Engineer: The target is the tubulin-specific chaperone D C-terminal domain-containing protein from Daphnia pulex.

Target sequence: MESITQTCIDILEERFCRSFGGDPMRIAVCHFIQDLSSEGFPLLDAVVDRWLKALRECLASADSNVQQSAISAVTALIGEYFRHQPVEKLTALLNHFLPEVTSNTQQARVGNALALGSMPRFLLTVSLPKVIQQLCTCALITDKTLQWAES

Starting minibinder: SVLKSLLDIFMIAAKAKNAENVEDVYKLMHLLISQMADETKNPKQKKQYEKILKELDKLYKAFRAGKGAATIEKRKQKLLDEIEELERKFVPN

Co-folded model of the target and the binder:
């Protein structure tokens, strides 16, 4: 029973986030992930990992509504399924987001910085100096870009 | 809610006429609602889940029959009404 439901959930994510198009669908799937996570539905670790990968792609979206929906979904997913994970796993999780905060791509930079700022405290405190350093660097990159555009 | 979020996904896929995605969402909704109906010990709640399944089946059948947008929207609204009734009666605050 549970494994059949997990298989259907896996197929849904794969079809809707990766091969199924349209920003309205991406937003709807983010809301589903957020709602399912907030209700504490039991998910396999592999499903959580795949959903995080798909959501990270949505964080770099040019559509701000997709970005905002992905931020809320990432926050809910991490908050439910990583709260009791060991420090090593929490550190590995942060290392997926931290490099993107200083990306040369503005959408990836902004989306990952906003996600990082919305993450649960138990995750951020694992490497808080690094988080602060990356957010400061993100702000500096943004300021330099505005100065060049105005000159 | 989970069921409302899945209904939104169903409707987006149905409006796009993506029959494969509509079928996948229908199967997931049917499995989840059936599981919730089997797990509850409250007979009134179980009946409400069964009513939701009946309306979900009507919506899916209308889609498969190629019914027009007005018919599909009418069936979606009936399903949504039953989901909201479940949440009002059996989900505190």
């Amino acid at each position: 029973m549970e494994s059949i439901t997990q298989t259907c959930i896996d197929i849904l994510e794969e079809r809707f986030c990766r091969s199924f198009g349209g920003d309205p669908m991406r937003i709807a799937v983010c809301h589903f992930i957020q709602d399912l996570s907030s209700e504490g539905f039991p998910l396999l670790d592999a499903v959580v990992d795949r959903w995080l990968k798909a959501l990270r792609e949505c964080l770099a979206s040019a559509d701000s509504n997709v970005q905002q929906s992905a931020i809320s979904a990432v926050t809910a997913l991490i908050g439910e399924y990583f709260r009791h994970q060991p420090v090593e796993k929490l550190t590995a999780l942060l290392n997926h987001f931290l490099p993107e905060v200083t990306s040369n791509t503005q959408q990836a930079r902004v989306g990952n910085a906003l996600a990082l700022g919305s993450m649960p405290r138990f995750l951020l405190t694992v490497s808080l100096p690094k988080v602060i350093q990356q957010l400061c660097t993100c702000a500096l990159i943004t300021d330099k870009t505005l100065q060049w555009a105005e000159s | 809610s989970v069921l409302k979020s899945l209904l939104d996904i169903f409707m987006i896929a149905a409006k796009a006429k993506n029959a494969e995605n509509v079928e996948d969402v229908y199967k997931l909704m049917h499995l989840l609602i059936s599981q919730m109906a089997d797990e509850t010990k409250n007979p009134k709640q179980k009946k409400q889940y069964e009513k939701i399944l009946k309306e979900l089946d009507k919506l899916y059948k209308a889609f498969r029959a190629g019914k027009g947008a007005a018919t599909i929207e009418k069936r979606k609204q009936k399903l949504l009404d039953e989901i909201e009734e479940l949440e009002r009666k059996f989900v505190p605050n």

Analyst: All structures and outcomes here come from computation rather than experiment.

Engineer: What happens with tyrosine in place of the binder's Ile12 and glutamine in place of Glu20?

Analyst: The design is predicted to bind far worse. On helix 1, Tyr12 keeps target Pro24 but loses Met25. On helix 2, neutral Gln20 still touches target Arg15 but gives up the salt bridge. Either loss could matter. The start remains our reference, the design each step builds on.

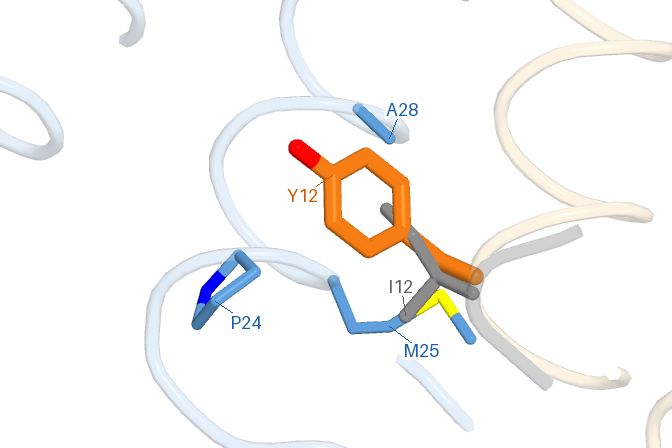
Tyrosine in place of Ile12 near target Pro24, Met25 and Ala28, with the old side chain gray, the new orange and target residues blue. These views use one predicted model apiece and draw its polar contacts as dashes; the discussion ignores those that don't recur across predictions.

Engineer: And tyrosine in place of Ser1, valine in place of Asn21 and leucine in place of the binder's Glu39?

Analyst: These are expected to hurt badly. In the reference, Ser1 makes a backbone hydrogen bond to target Asp35, and Asn21 rests against target Phe20. The variant cannot be placed reliably, so its contacts offer no explanation.

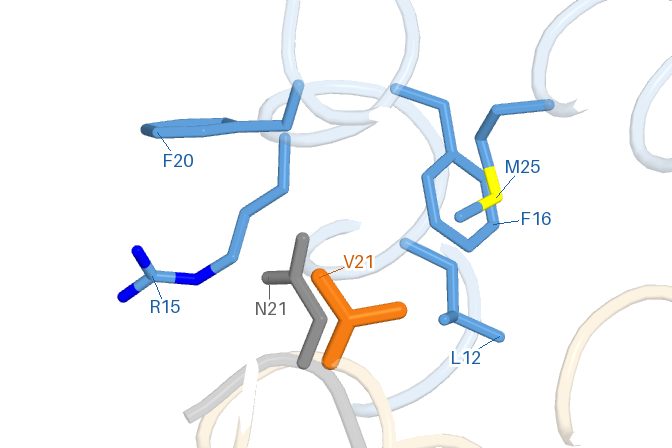
Valine in place of Asn21, near target Arg15, Phe16 and Phe20.

Engineer: What about histidine in place of Val2, tryptophan in place of Leu28 and tyrosine in place of Leu32?

Analyst: Predicted binding is weaker. His2 adds hydrogen bonds to target Glu39, but Ser1 loses its bond to target Asp35. Trp28 trades target Leu12 for Phe32, and Tyr32 trades target Thr5 for Phe41. Three larger rings may disturb the fit.

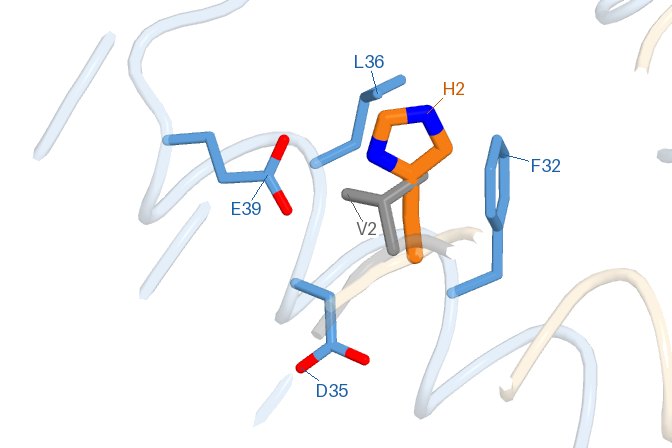
Histidine in place of Val2, near target Phe32, Asp35, Leu36 and Glu39.

Engineer: How about tryptophan in place of Leu6 and methionine in place of Leu32?

Analyst: That pair is predicted to bind worse. Trp6 meets target Phe32, as leucine does, while Met32 leaves target Thr5 and only grazes Ile4. Extra packing by binder Leu28 and Gln35 apparently does not compensate.

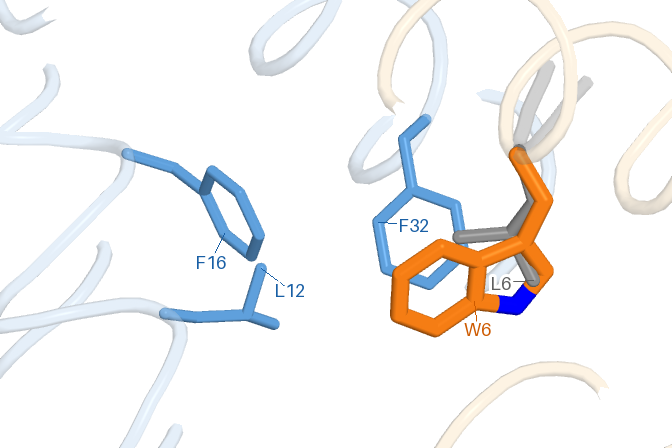
Tryptophan in place of Leu6, near target Leu12, Phe16 and Phe32.

Engineer: What of arginine in place of Lys27 and tyrosine in place of Met36?

Analyst: This design is predicted to bind better and becomes the reference. On helix 2, Met36 has no lasting target contact, whereas Tyr36 hydrogen-bonds to target Glu39, a natural pairing of hydroxyl and carboxylate. Position 27 has no stable partner either way, so tyrosine is the likelier contributor, though the substitutions are not separated.

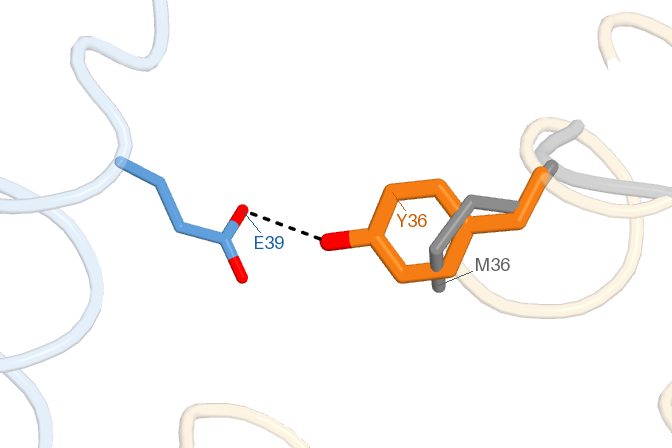
Tyrosine in place of Met36, near target Glu39.

Engineer: And glutamine in place of Ile12, isoleucine in place of Leu28 and aspartate in place of Asn42?

Analyst: Binding is predicted to be much weaker. Gln12 still meets target Pro24 and Met25, but a polar amide may suit that nonpolar patch poorly. Ile28 keeps target Leu12 and exchanges target Ile9 for Cys8. Asp42, in a loop, has no regular target partner. The contacts single out no cause.

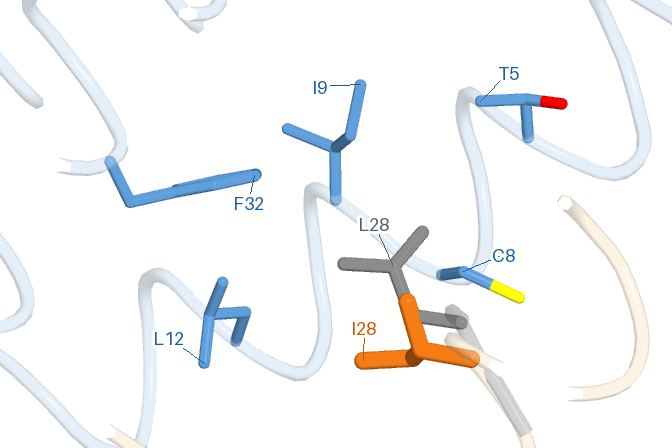
Isoleucine in place of Leu28, near target Cys8, Ile9 and Leu12.

Engineer: What about glycine in place of Lys17, threonine in place of Val25 and phenylalanine in place of Leu32?

Analyst: Together they are expected to help, and all three enter the reference. Leu32 by now touches only target Phe41, while the new ring reaches target Thr5, Phe32, Leu36 and Phe41, plausibly filling a hydrophobic hollow. Binder Ile9 also gains target Leu12. Gly17 and Thr25 make no persistent target contact but could act indirectly.

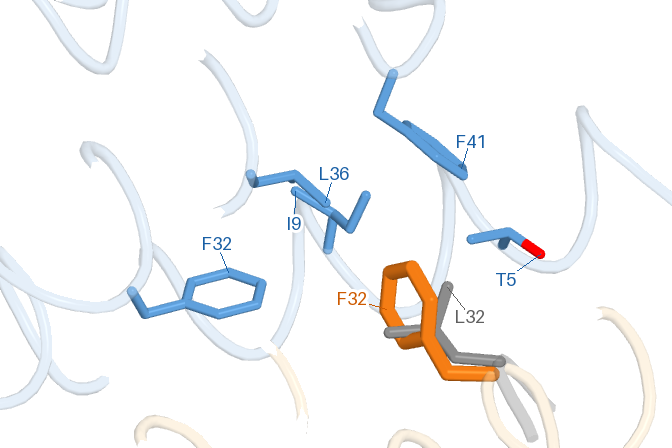
Phenylalanine in place of Leu32, near target Thr5, Phe32, Leu36 and Phe41.

Engineer: Next, asparagine in place of the binder's Ile9, methionine in place of Ala16 and valine in place of Thr25?

Analyst: This step is predicted to hurt greatly. Ile9, on helix 1, nestles among target Leu12, Met25, Ala28, Val29 and Phe32. Asn9 keeps only Ala28, hydrogen-bonding to its backbone. The lost hydrophobic packing probably outweighs both that bond and Met16's new contact with target Gly21.

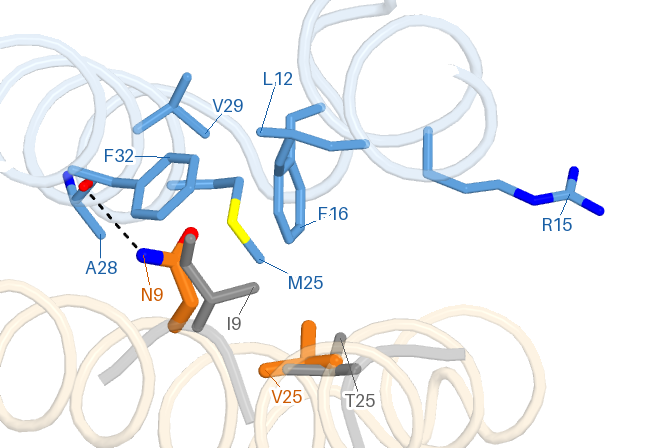
Asparagine in place of Ile9 and valine in place of Thr25, near target Leu12, Met25, Ala28 and Phe32.

Engineer: And isoleucine in place of Ser34 with methionine in place of Gln35?

Analyst: Predicted binding is about the same, so the reference stands. Position 34 engages the target in neither form, and Met35 swaps target Met1 for Phe41, perhaps an even trade.

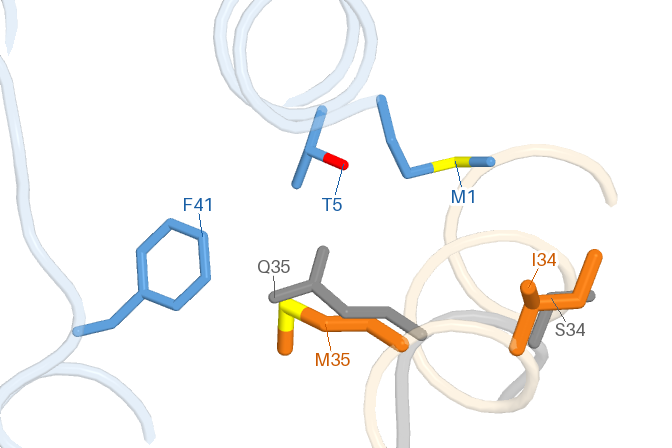
Methionine in place of Gln35 and isoleucine in place of Ser34, with target Met1, Thr5 and Phe41.

Engineer: What about methionine in place of Ser1 and isoleucine in place of Asn21?

Analyst: Little change is expected, and neither is kept. The backbone hydrogen bond from position 1 to target Asp35 survives the new side chain. Ile21 loses asparagine's hydrogen bond to target Arg15 but lies against both Arg15 and Phe16, which may compensate.

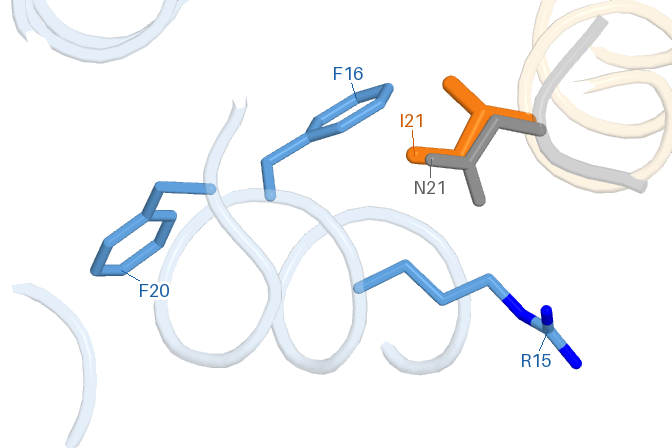
Isoleucine in place of Asn21, near target Arg15, Phe16 and Phe20.

Engineer: How do phenylalanine in place of Leu6 and proline in place of Asp24 fare?

Analyst: The design is predicted to bind far more weakly. Asp24 touches target Ile11 and forms a salt bridge with Arg15, whereas proline merely brushes Arg15 and may also distort helix 2. Phe6 retains target Phe32, though its bulk could share the blame.

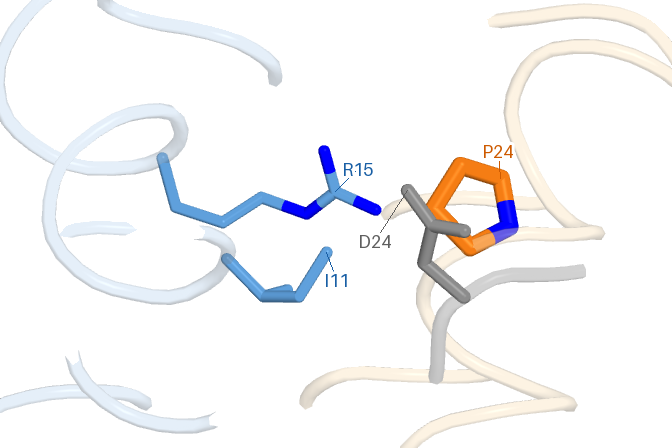
Proline in place of Asp24, near target Ile11 and Arg15.

Engineer: And aspartate in place of Asn21, leucine in place of the binder's Phe32 and glutamate in place of Gln45?

Analyst: These are predicted to bind about equally well and are not adopted. Asp21 scarcely reaches target Arg15, and Leu32 holds only target Thr5 and Phe41. Binder Ser5 gains target His31, while Glu45 has no stable target partner. This cautions against crediting the earlier gain to phenylalanine alone.

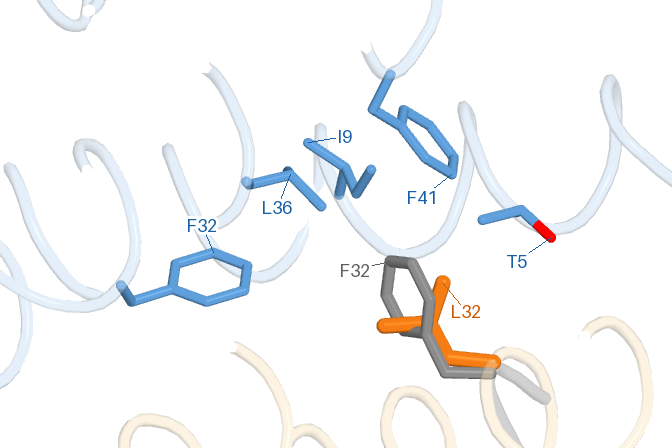
Leucine in place of binder Phe32, near target Thr5, Phe32, Leu36 and Phe41.

Engineer: What of valine in place of Ile12 and aspartate in place of Asn18?

Analyst: Expected binding hardly moves, leaving the reference unchanged. Valine, also branched and nonpolar, preserves the contacts with target Pro24 and Met25. In the loop, Asp18 largely lets go of target Phe20, suggesting that contact is dispensable.

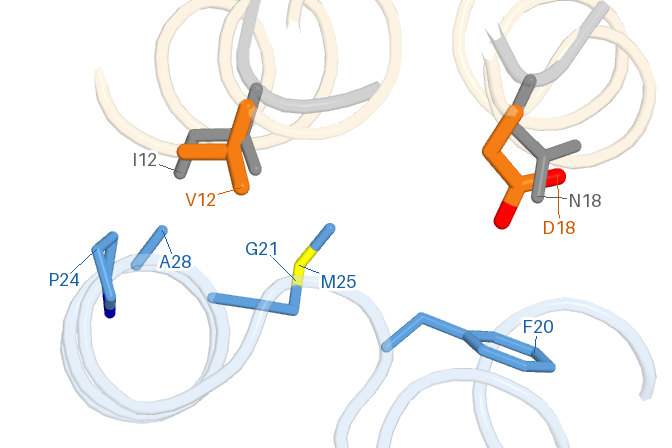
Valine in place of Ile12 and aspartate in place of Asn18, near target Phe20, Pro24 and Met25.

Engineer: Then threonine in place of Val2, aspartate in place of Asn18 and alanine in place of Asn21?

Analyst: The prediction is essentially level, and none carries forward. Thr2 stops packing against target Asp35 and Leu36 but hydrogen-bonds to Glu39, while binder Tyr36 loses its bond to that residue. Asp18 and Ala21 only skim the target. The contacts do not explain why these losses cost so little.

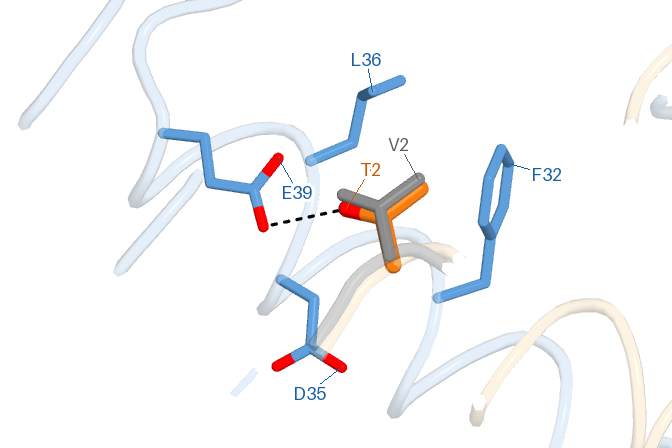
Threonine in place of Val2, near target Phe32, Asp35, Leu36 and Glu39.

Engineer: What about phenylalanine in place of Asp8, tyrosine in place of Ile12 and glutamate in place of Asn21?

Analyst: They are expected to hurt. Phe8, like aspartate, hardly reaches target Ala28. Tyr12 keeps target Pro24 and Met25 this time, although its ring may fit awkwardly. Glu21 leaves target Arg15 for a hydrogen bond to Ser19, and binder Ile9 loses target Leu12.

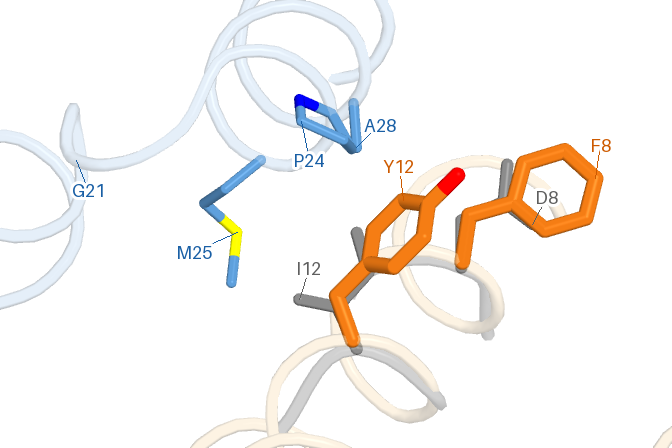
Tyrosine in place of Ile12 and phenylalanine in place of Asp8, near target Pro24, Met25 and Ala28.

Engineer: And threonine in place of Ser5 with tyrosine in place of Ala13?

Analyst: This design is predicted to bind more weakly. Binder Thr5 touches target His31 and Phe32 but lacks serine's hydrogen bond to Asp35. Tyr13 settles against target Met25, while binder Ile9 and Asn21 lose packing with target Leu12 and Arg15, respectively. Added bulk may shift helix 1.

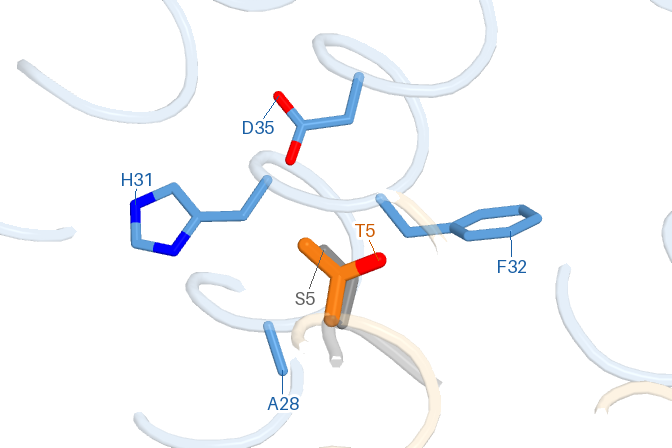
Threonine in place of Ser5, near target His31, Phe32 and Asp35.

Engineer: Which design comes out best overall?

Analyst: The current reference, carrying Gly17, Thr25, Arg27, Phe32 and Tyr36. It is predicted to bind more tightly than the start, with a confidently modelled interface.

Final sequence: SVLKSLLDIFMIAAKAGNAENVEDTYRLMHLFISQYADETKNPKQKKQYEKILKELDKLYKAFRAGKGAATIEKRKQKLLDEIEELERKFVPN

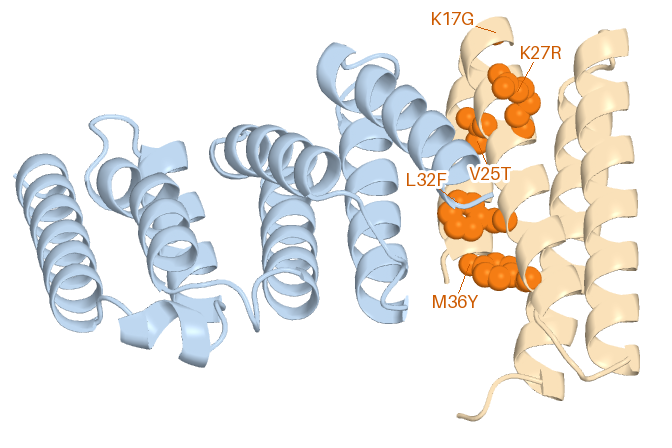
The final complex, with the target pale blue, the binder pale orange and side chains that differ from the start as orange spheres.

Engineer: What does this target want from a binder?

Analyst: The predictions favor a hydrophobic face across two helices, though grouped substitutions make each preference an inference. On helix 1, that means Val2 and Leu6 against target Phe32, a well-packed Ile9, and isoleucine or valine at 12. On helix 2, Leu28 and Leu31 cover target Cys8 and its neighbors, with phenylalanine or leucine at 32 facing target Phe41.

Around that face, they favor polar partners for the target's charges: Ser5 for Asp35, Asp24 for Arg15 and, less certainly, Tyr36 for Glu39. Binder positions 1, 18, 21, 34 and 35 tolerate some variation. The predictions argue against polar amides at 9 or 12, proline at 24, and large aromatic rings at 6, 12 or 28.